Biochemist: The target is an antibiotic biosynthesis monooxygenase from Hyphomicrobiales, possibly just one domain of it, and the binder is a nanobody.

Target sequence: MTEALEIVTFRLKPGKTAGFAAAFAAANEPVSDWLRRQPGFLSRHLAERGNSWIDVVRWQSREDAQAAAEKIMAEIGDYAAFQAIDPESIDMSHALVIASA

Starting nanobody: QVQLVESGGGLVQAGGSLRLSCAASGIISSFQRMGWYRQAPGKERELVAGIIVALGYEYYADSVKGRFTISRDNAKNTVYLQMNSLKPEDTAVYYCAARERRSPTFDYWGQGTQVTVSS

This is the structural model for those sequences.
Amino acid sequence: MTEALEIVTFRLKPGKTAGFAAAFAAANEPVSDWLRRQPGFLSRHLAERGNSWIDVVRWQSREDAQAAAEKIMAEIGDYAAFQAIDPESIDMSHALVIASA
Amino acid sequence: QVQLVESGGGLVQAGGSLRLSCAASGIISSFQRMGWYRQAPGKERELVAGIIVALGYEYYADSVKGRFTISRDNAKNTVYLQMNSLKPEDTAVYYCAARERRSPTFDYWGQGTQVTVSS
């Protein structure tokens, strides 16, 4: 099976930016726990980049990534981590992994 | 080439309802997101509602939460905006918008449909 990257970039809502990174990281622990339970989950890296964030999740297949994406909002969309995100800023894409080192 | 065509606008009394439709020429499951924006005279265009297609995630401007509902019909390649409990401040031109997955640098916009809410 070909592994897939799920790449999400976003900004936090106004008023959530200064001094909020540690709180946002903590709010993301339950999200990571949920992801670890999903079929095909391999790893997650959530990183701060300037005024925005990048979340990269590696999946065993594109299909596994899609299955999780289809249920994540229904199951954990009310988690604090998602409530902090500006939804207009969300950009989600997938890429197939053709090489790893 | 993607074309978006809005319909369903019109004149309605305060407290009334309208349903806007946005017919897309492309398959809507191939878009990253679709949504509705509005622009009142003398104001900047503002978000009304949107959906992130891959997630099925619906989001709304605070001013319309609980009154407006975005939905889609993939078989008809159509996105809807159900507008209930309309107020005069909802008067605007309403635009459908989409971002295509394979062309992430492009946003597509319809021509707009006028909604007028009288007191």

Where is the site?

Structural biologist: It spans the target's helical residues Ala69, Glu70, Ile72, Met73, Phe82, Pro87 and Glu88, loop residues Ile85 and Ile90, and strand residues Asp91 and Met92. Numbering is sequential along each chain, with no antibody scheme. Every structure and outcome here is a computed prediction, not a measurement.

Biochemist: What's your best estimate of how the nanobody's G56R swap, in CDR2, affects binding?

Structural biologist: It strengthens it, by this estimate. Gly56 has no steady contact, whereas arginine lies against the target's Glu70 and forms a salt bridge, a natural pairing of opposite charges. This becomes the parent sequence, the best so far, against which the next variant is judged.

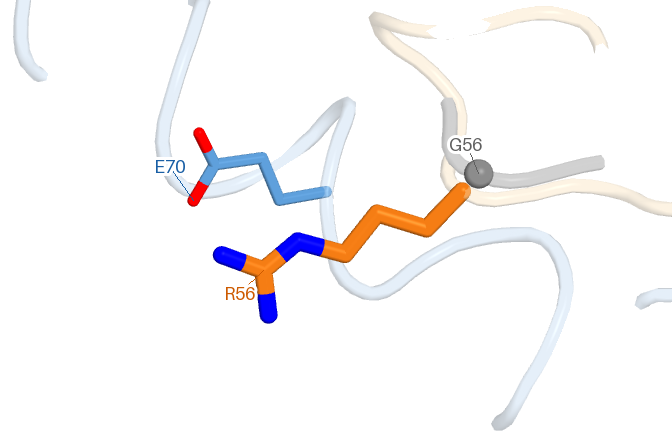
G56R beside the target's Glu70, with the old side chain gray, the new one orange and target residues blue. These views use one predicted model apiece and draw its polar contacts as dashes; the text follows the consensus of the predictions, so the two can differ.

Biochemist: Is Y57W, next door, predicted to strengthen or weaken binding?

Structural biologist: Predicted to strengthen it. The parent's Tyr57 rests on the target's Met73 and Pro87. Tryptophan keeps both and adds Phe82, Ile85 and Ile90, so its larger ring probably covers this hydrophobic patch better. The nanobody's Ile52 also picks up Pro87. Trp57 is carried forward.

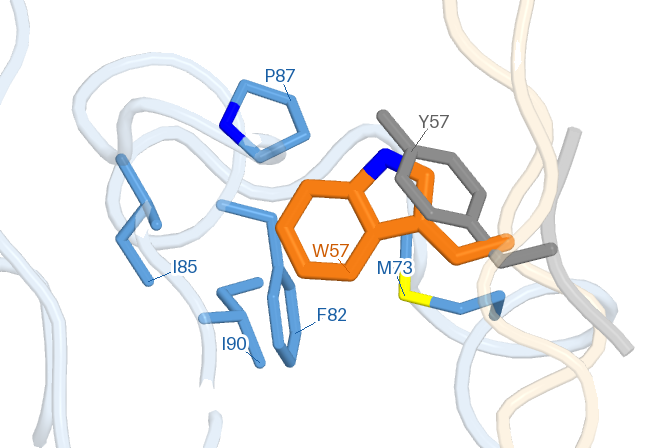
Y57W with the target's Met73, Phe82, Ile85, Pro87 and Ile90.

Biochemist: Would I regret ordering W57L?

Structural biologist: Probably; predicted binding gets worse. Of the tryptophan's target partners, leucine keeps only Met73, and the nanobody's Ile52 loses Pro87. Leucine is hydrophobic but seems too small to span the patch. Trp57 stays.

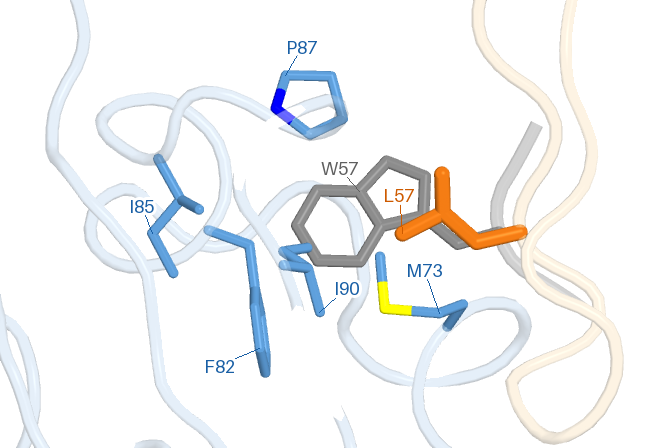
W57L with the target's Met73, Phe82, Ile85, Pro87 and Ile90.

Biochemist: How does Q32L in CDR1, together with R101I in CDR3, compare with the parent sequence?

Structural biologist: It probably outperforms it. Gln32 hydrogen-bonds to the target's Asp91 and the backbone of Met92; leucine packs against both residues instead. Arg101 has no steady contact in the parent, and isoleucine only grazes Met92. The nanobody's Tyr37 gains packing on Glu88, while its Arg33 and Ile52 lose contact with Pro87. Nonpolar contact around Met92 may help, but this variant can't divide the credit. Both swaps join the parent.

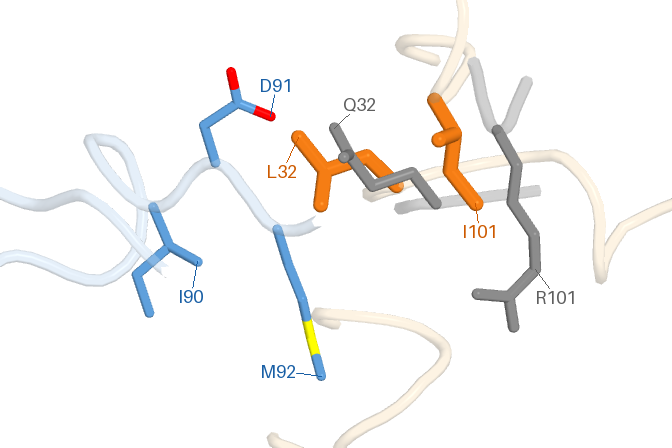
Q32L and R101I with the target's Ile90, Asp91 and Met92.

Biochemist: Is Y59L, in CDR2, predicted to be an improvement?

Structural biologist: No, a big step backward. Tyr59 lies against the target's Pro87 and Glu88 and hydrogen-bonds to the latter. Leucine, with no ring or hydroxyl, holds only Pro87. The nanobody's Tyr37 also loses its packing on Glu88, though Ile52 regains Pro87. The grip on that glutamate appears important, and Tyr59 stays.

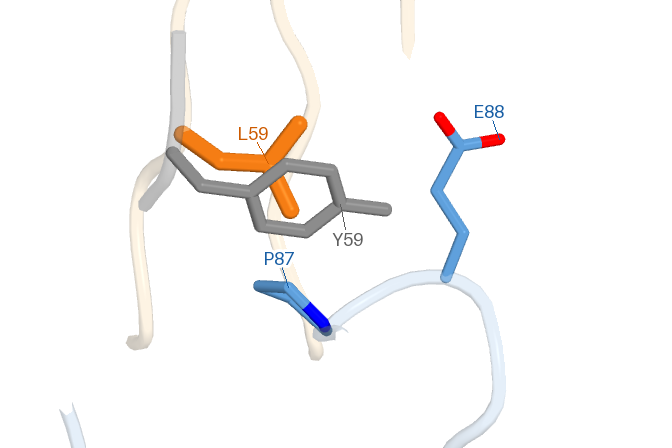
Y59L with the target's Pro87 and Glu88.

Biochemist: What does L55G, also in CDR2, do to recognition of the target?

Structural biologist: Predicted recognition suffers badly. Leu55 sits against the target's Ala69 and Met92, while glycine merely brushes Ala69 and Met73. The nanobody's Tyr37 again loses packing on Glu88. Removing the side chain probably leaves a hydrophobic gap and may loosen the loop. We keep leucine.

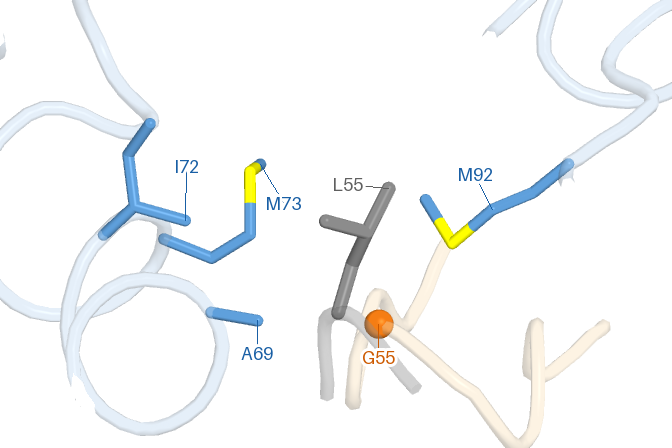
L55G with the target's Ala69, Ile72, Met73 and Met92.

Biochemist: What's your estimate for S30N with M34L, both in CDR1?

Structural biologist: Binding is preserved, by this estimate. Neither position holds a steady target contact before or after, which fits the lack of effect. Neither swap is adopted.

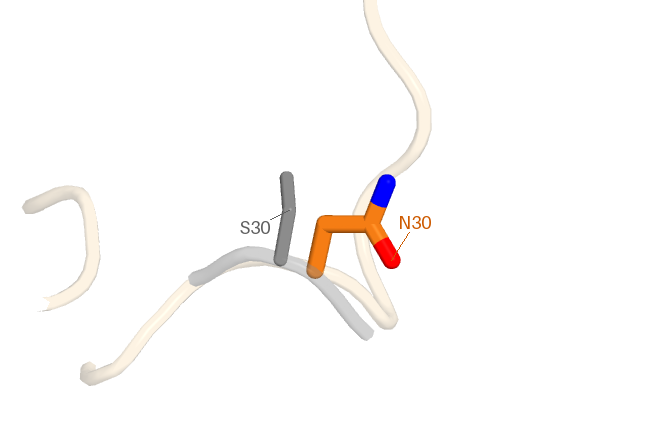
S30N, with no target residue close enough to be drawn.

Biochemist: Should L55F strengthen or weaken binding?

Structural biologist: Neither; predicted binding stays about the same. Phenylalanine retains the target's Ala69 and Met92 and reaches Glu6 and Val8 too. There seems to be room for a ring, but the extra contacts bring no clear gain, so Leu55 remains.

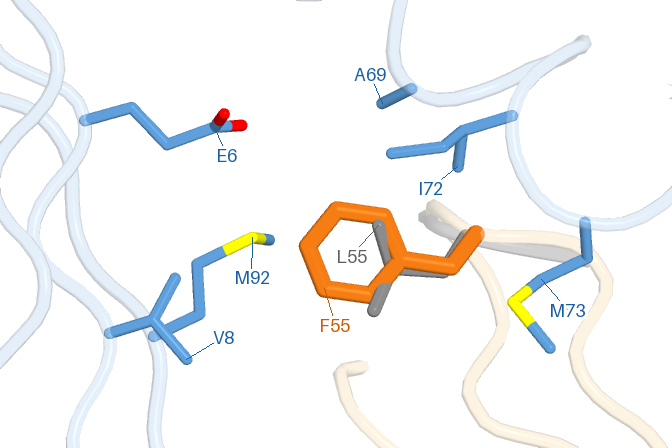
L55F with the target's Glu6, Val8, Ala69, Ile72, Met73 and Met92.

Biochemist: Is W57I with Y59L an order I'd regret?

Structural biologist: Probably; predicted binding gets far worse. The parent's two rings cover the target's hydrophobic patch and Glu88. With both replaced, the nanobody can't be placed reliably, so I can't describe new contacts. Y59L is very costly alone, which leaves the isoleucine's share unknown. The parent stands.

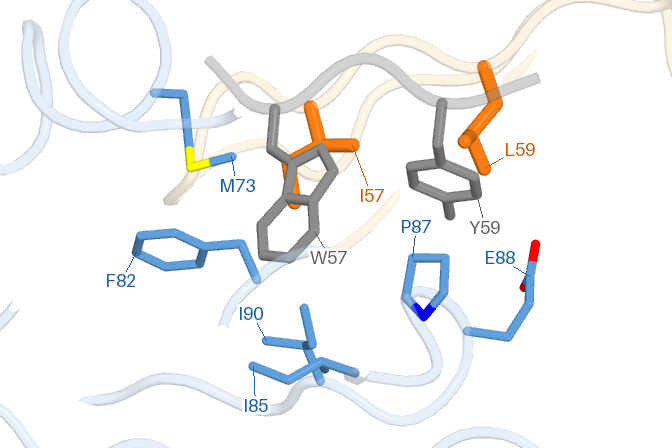
W57I and Y59L with the target's Met73, Phe82, Ile85, Pro87, Glu88 and Ile90.

Biochemist: How does reverting one swap, with L32Q, compare with the parent?

Structural biologist: It probably underperforms it. Glutamine trades leucine's packing for the original hydrogen bonds to the target's Asp91 and Met92 backbone. The nanobody's Arg33 regains its bond to the Pro87 backbone, while Tyr37 loses packing on Glu88. Ile101 is unchanged, so Leu32 earns credit of its own and stays. Those hydrogen bonds may do little more than replace bonds to water.

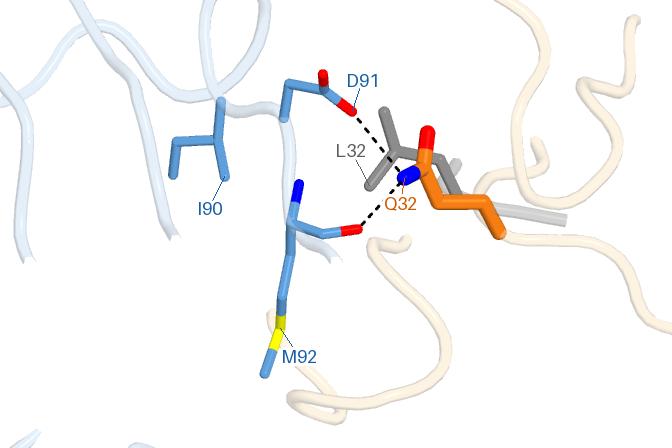
L32Q with the target's Ile90, Asp91 and Met92.

Biochemist: Would L32W be a predicted improvement?

Structural biologist: No, a step backward. Tryptophan keeps the target's Asp91 but loses Met92, as does the nanobody's Ala54. Arg33 and Tyr37 change just as they do with glutamine. I infer that this spot needs a nonpolar side chain compact enough to settle against Met92. Leucine is retained.

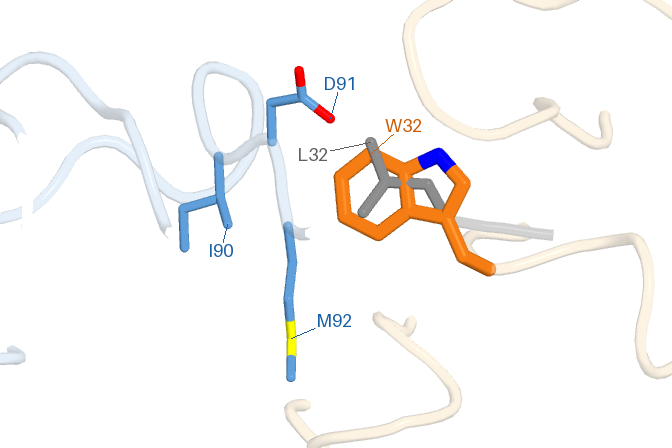
L32W with the target's Ile90, Asp91 and Met92.

Biochemist: How is recognition affected by R33A in CDR1 plus F106W in CDR3?

Structural biologist: It suffers greatly in the prediction. The parent's Arg33 forms a salt bridge with the target's Glu88, and alanine makes no steady contact. Position 106 goes from no stable contact to skimming the target's Asp78. The nanobody also shifts, and its Tyr37 loses packing on Glu88. I suspect the lost salt bridge, but neither swap is isolated. Both are dropped.

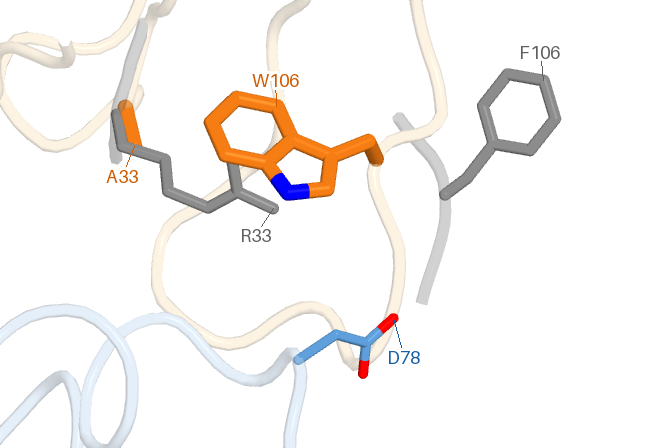
R33A and F106W with the target's Asp78, the old binder laid onto the new pose.

Biochemist: By your estimate, does R56K strengthen, weaken or preserve binding?

Structural biologist: It preserves it. Arginine in this parent packs against the target's Glu70, without the earlier salt bridge, and lysine does likewise. Either long, positive side chain seems to suit that acidic neighbour. Arg56 stays.

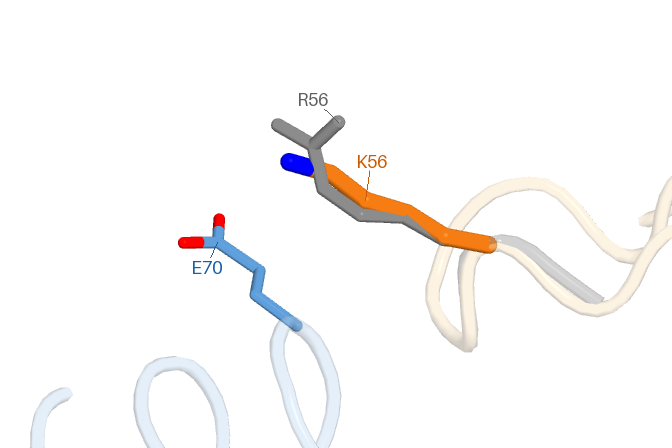
R56K with the target's Glu70.

Biochemist: Which way is L55V with W57Y predicted to move binding?

Structural biologist: It's predicted to weaken it sharply. Valine keeps the target's Ala69 and Met92 and adds Ile72. Tyrosine holds Met73, Pro87 and Ile90 but gives up Phe82 and Ile85. The nanobody's Arg56 loses Glu70, and its Tyr37 loses packing on Glu88. Shrinking both side chains may unsettle CDR2, though this variant can't apportion the loss. Neither is kept.

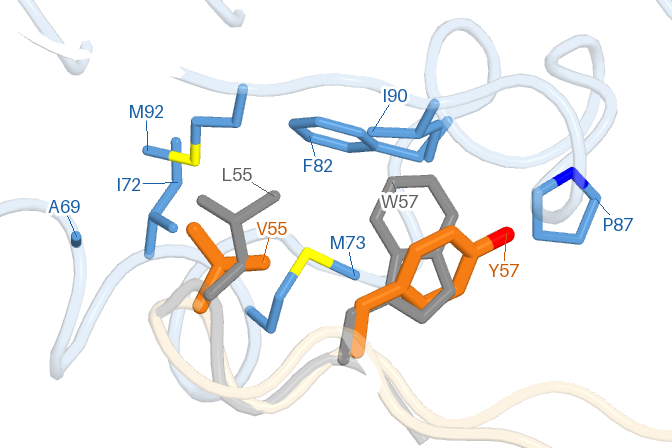
L55V and W57Y with the target's Ala69, Ile72, Met73, Phe82, Pro87, Ile90 and Met92.

Biochemist: Would I regret ordering L55M?

Structural biologist: Not really; predicted binding is essentially unchanged. Methionine keeps the target's Met92 and exchanges Ala69 for Met73. A flexible hydrophobic chain apparently fills this space about as well as leucine, which remains in the parent.

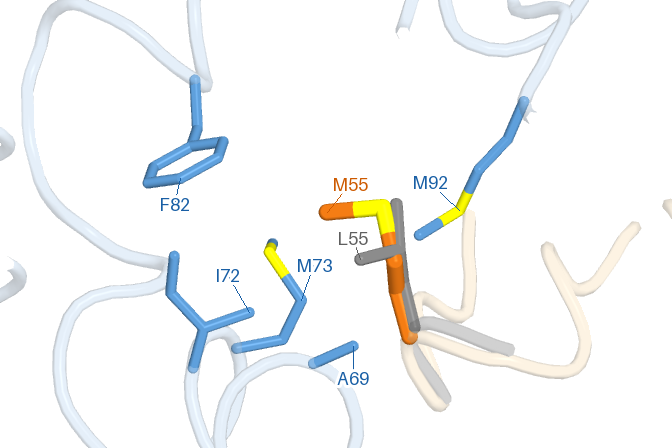
L55M with the target's Ala69, Ile72, Met73, Phe82 and Met92.

Biochemist: How does W57Y alone compare with the parent?

Structural biologist: It probably underperforms it. Tyrosine again misses the target's Phe82 and Ile85, and the nanobody's Tyr37 loses packing on Glu88. That supports keeping the broader ring of Trp57. The drop is smaller than with L55V included, suggesting that valine adds a cost of its own.

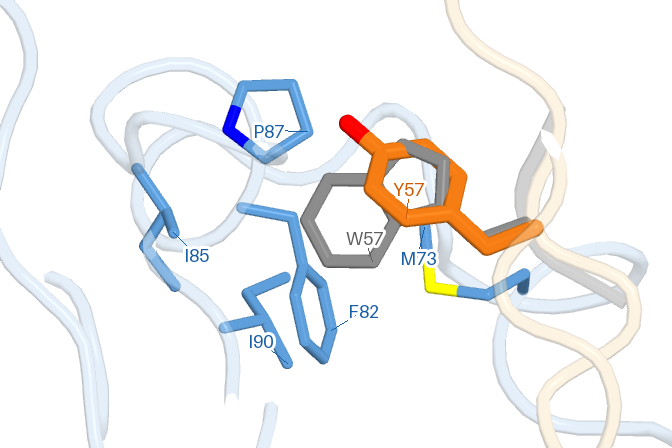
W57Y with the target's Met73, Phe82, Ile85, Pro87 and Ile90.

Biochemist: Is L55P predicted to improve on the parent?

Structural biologist: No, it's a long step backward. Proline adds the target's Ile72 and Met73 to Ala69 and Met92, and the nanobody's Arg99 gains a salt bridge with Asp91. But flanking Ala54 and Arg56 lose Met92 and Glu70, respectively. Proline's short, rigid ring may distort the loop, outweighing the new contacts. Leu55 stays.

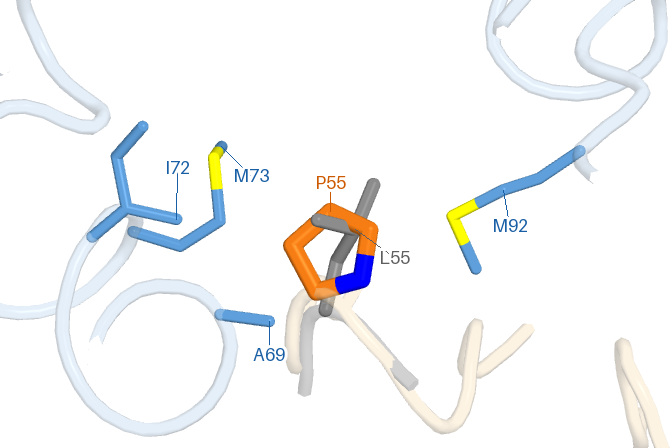
L55P with the target's Ala69, Ile72, Met73 and Met92.

Biochemist: What does R102G, in CDR3, do to recognition?

Structural biologist: Predicted recognition looks essentially the same. Neither residue steadily touches the target. The nanobody's Arg33 and Ile52 recover their Pro87 contacts without evident benefit, and the swap isn't adopted.

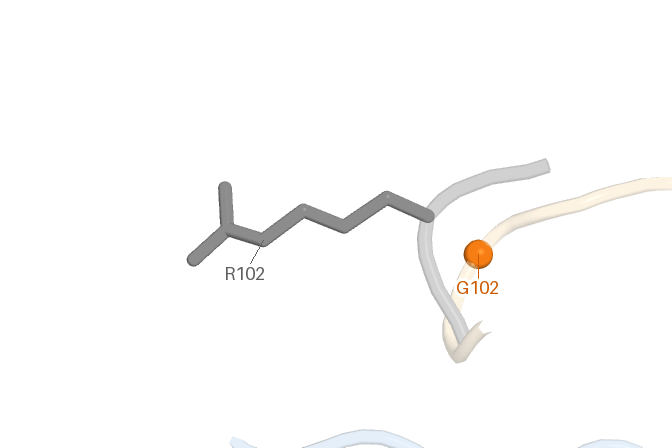
R102G, with no target residue close enough to be drawn.

Biochemist: Which design is best overall?

Structural biologist: The one carrying Q32L, G56R, Y57W and R101I. It is predicted to bind far better than the start, with a confidently modelled interface.

Final nanobody: QVQLVESGGGLVQAGGSLRLSCAASGIISSFLRMGWYRQAPGKERELVAGIIVALRWEYYADSVKGRFTISRDNAKNTVYLQMNSLKPEDTAVYYCAAREIRSPTFDYWGQGTQVTVSS

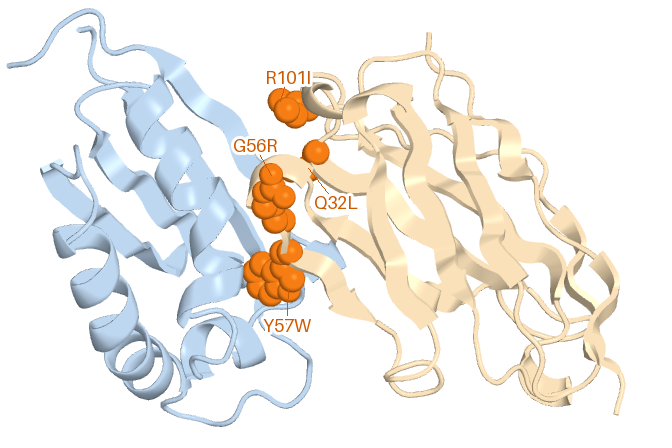
The whole final complex, with the target pale blue, the binder pale orange and side chains that differ from the start as orange spheres.

Biochemist: So what does this target want from a binder?

Structural biologist: The predictions favor an interface led by CDR2. Binder position 57 wants tryptophan across the target's Met73, Phe82, Ile85, Pro87 and Ile90. Position 55 wants a sizeable hydrophobic side chain against Met92, with leucine, methionine and phenylalanine about equal. Position 56 suits arginine or lysine beside Glu70, and position 32 favors leucine against Asp91 and Met92.

The target's Glu88 is held by the binder's Tyr59 and probably Arg33, with framework Tyr37 and Leu47 alongside. Binder Ile52 and Ala54 add packing on Ile90 and Met92, while the value of Ile101 remains unresolved.

The predictions argue against smaller side chains at 57, leucine at 59, glutamine or tryptophan at 32, and glycine, proline or probably valine at 55. Removing Arg33 looks risky, and the swaps at 30, 34 and 102, which make no steady contact, offer no predicted gain.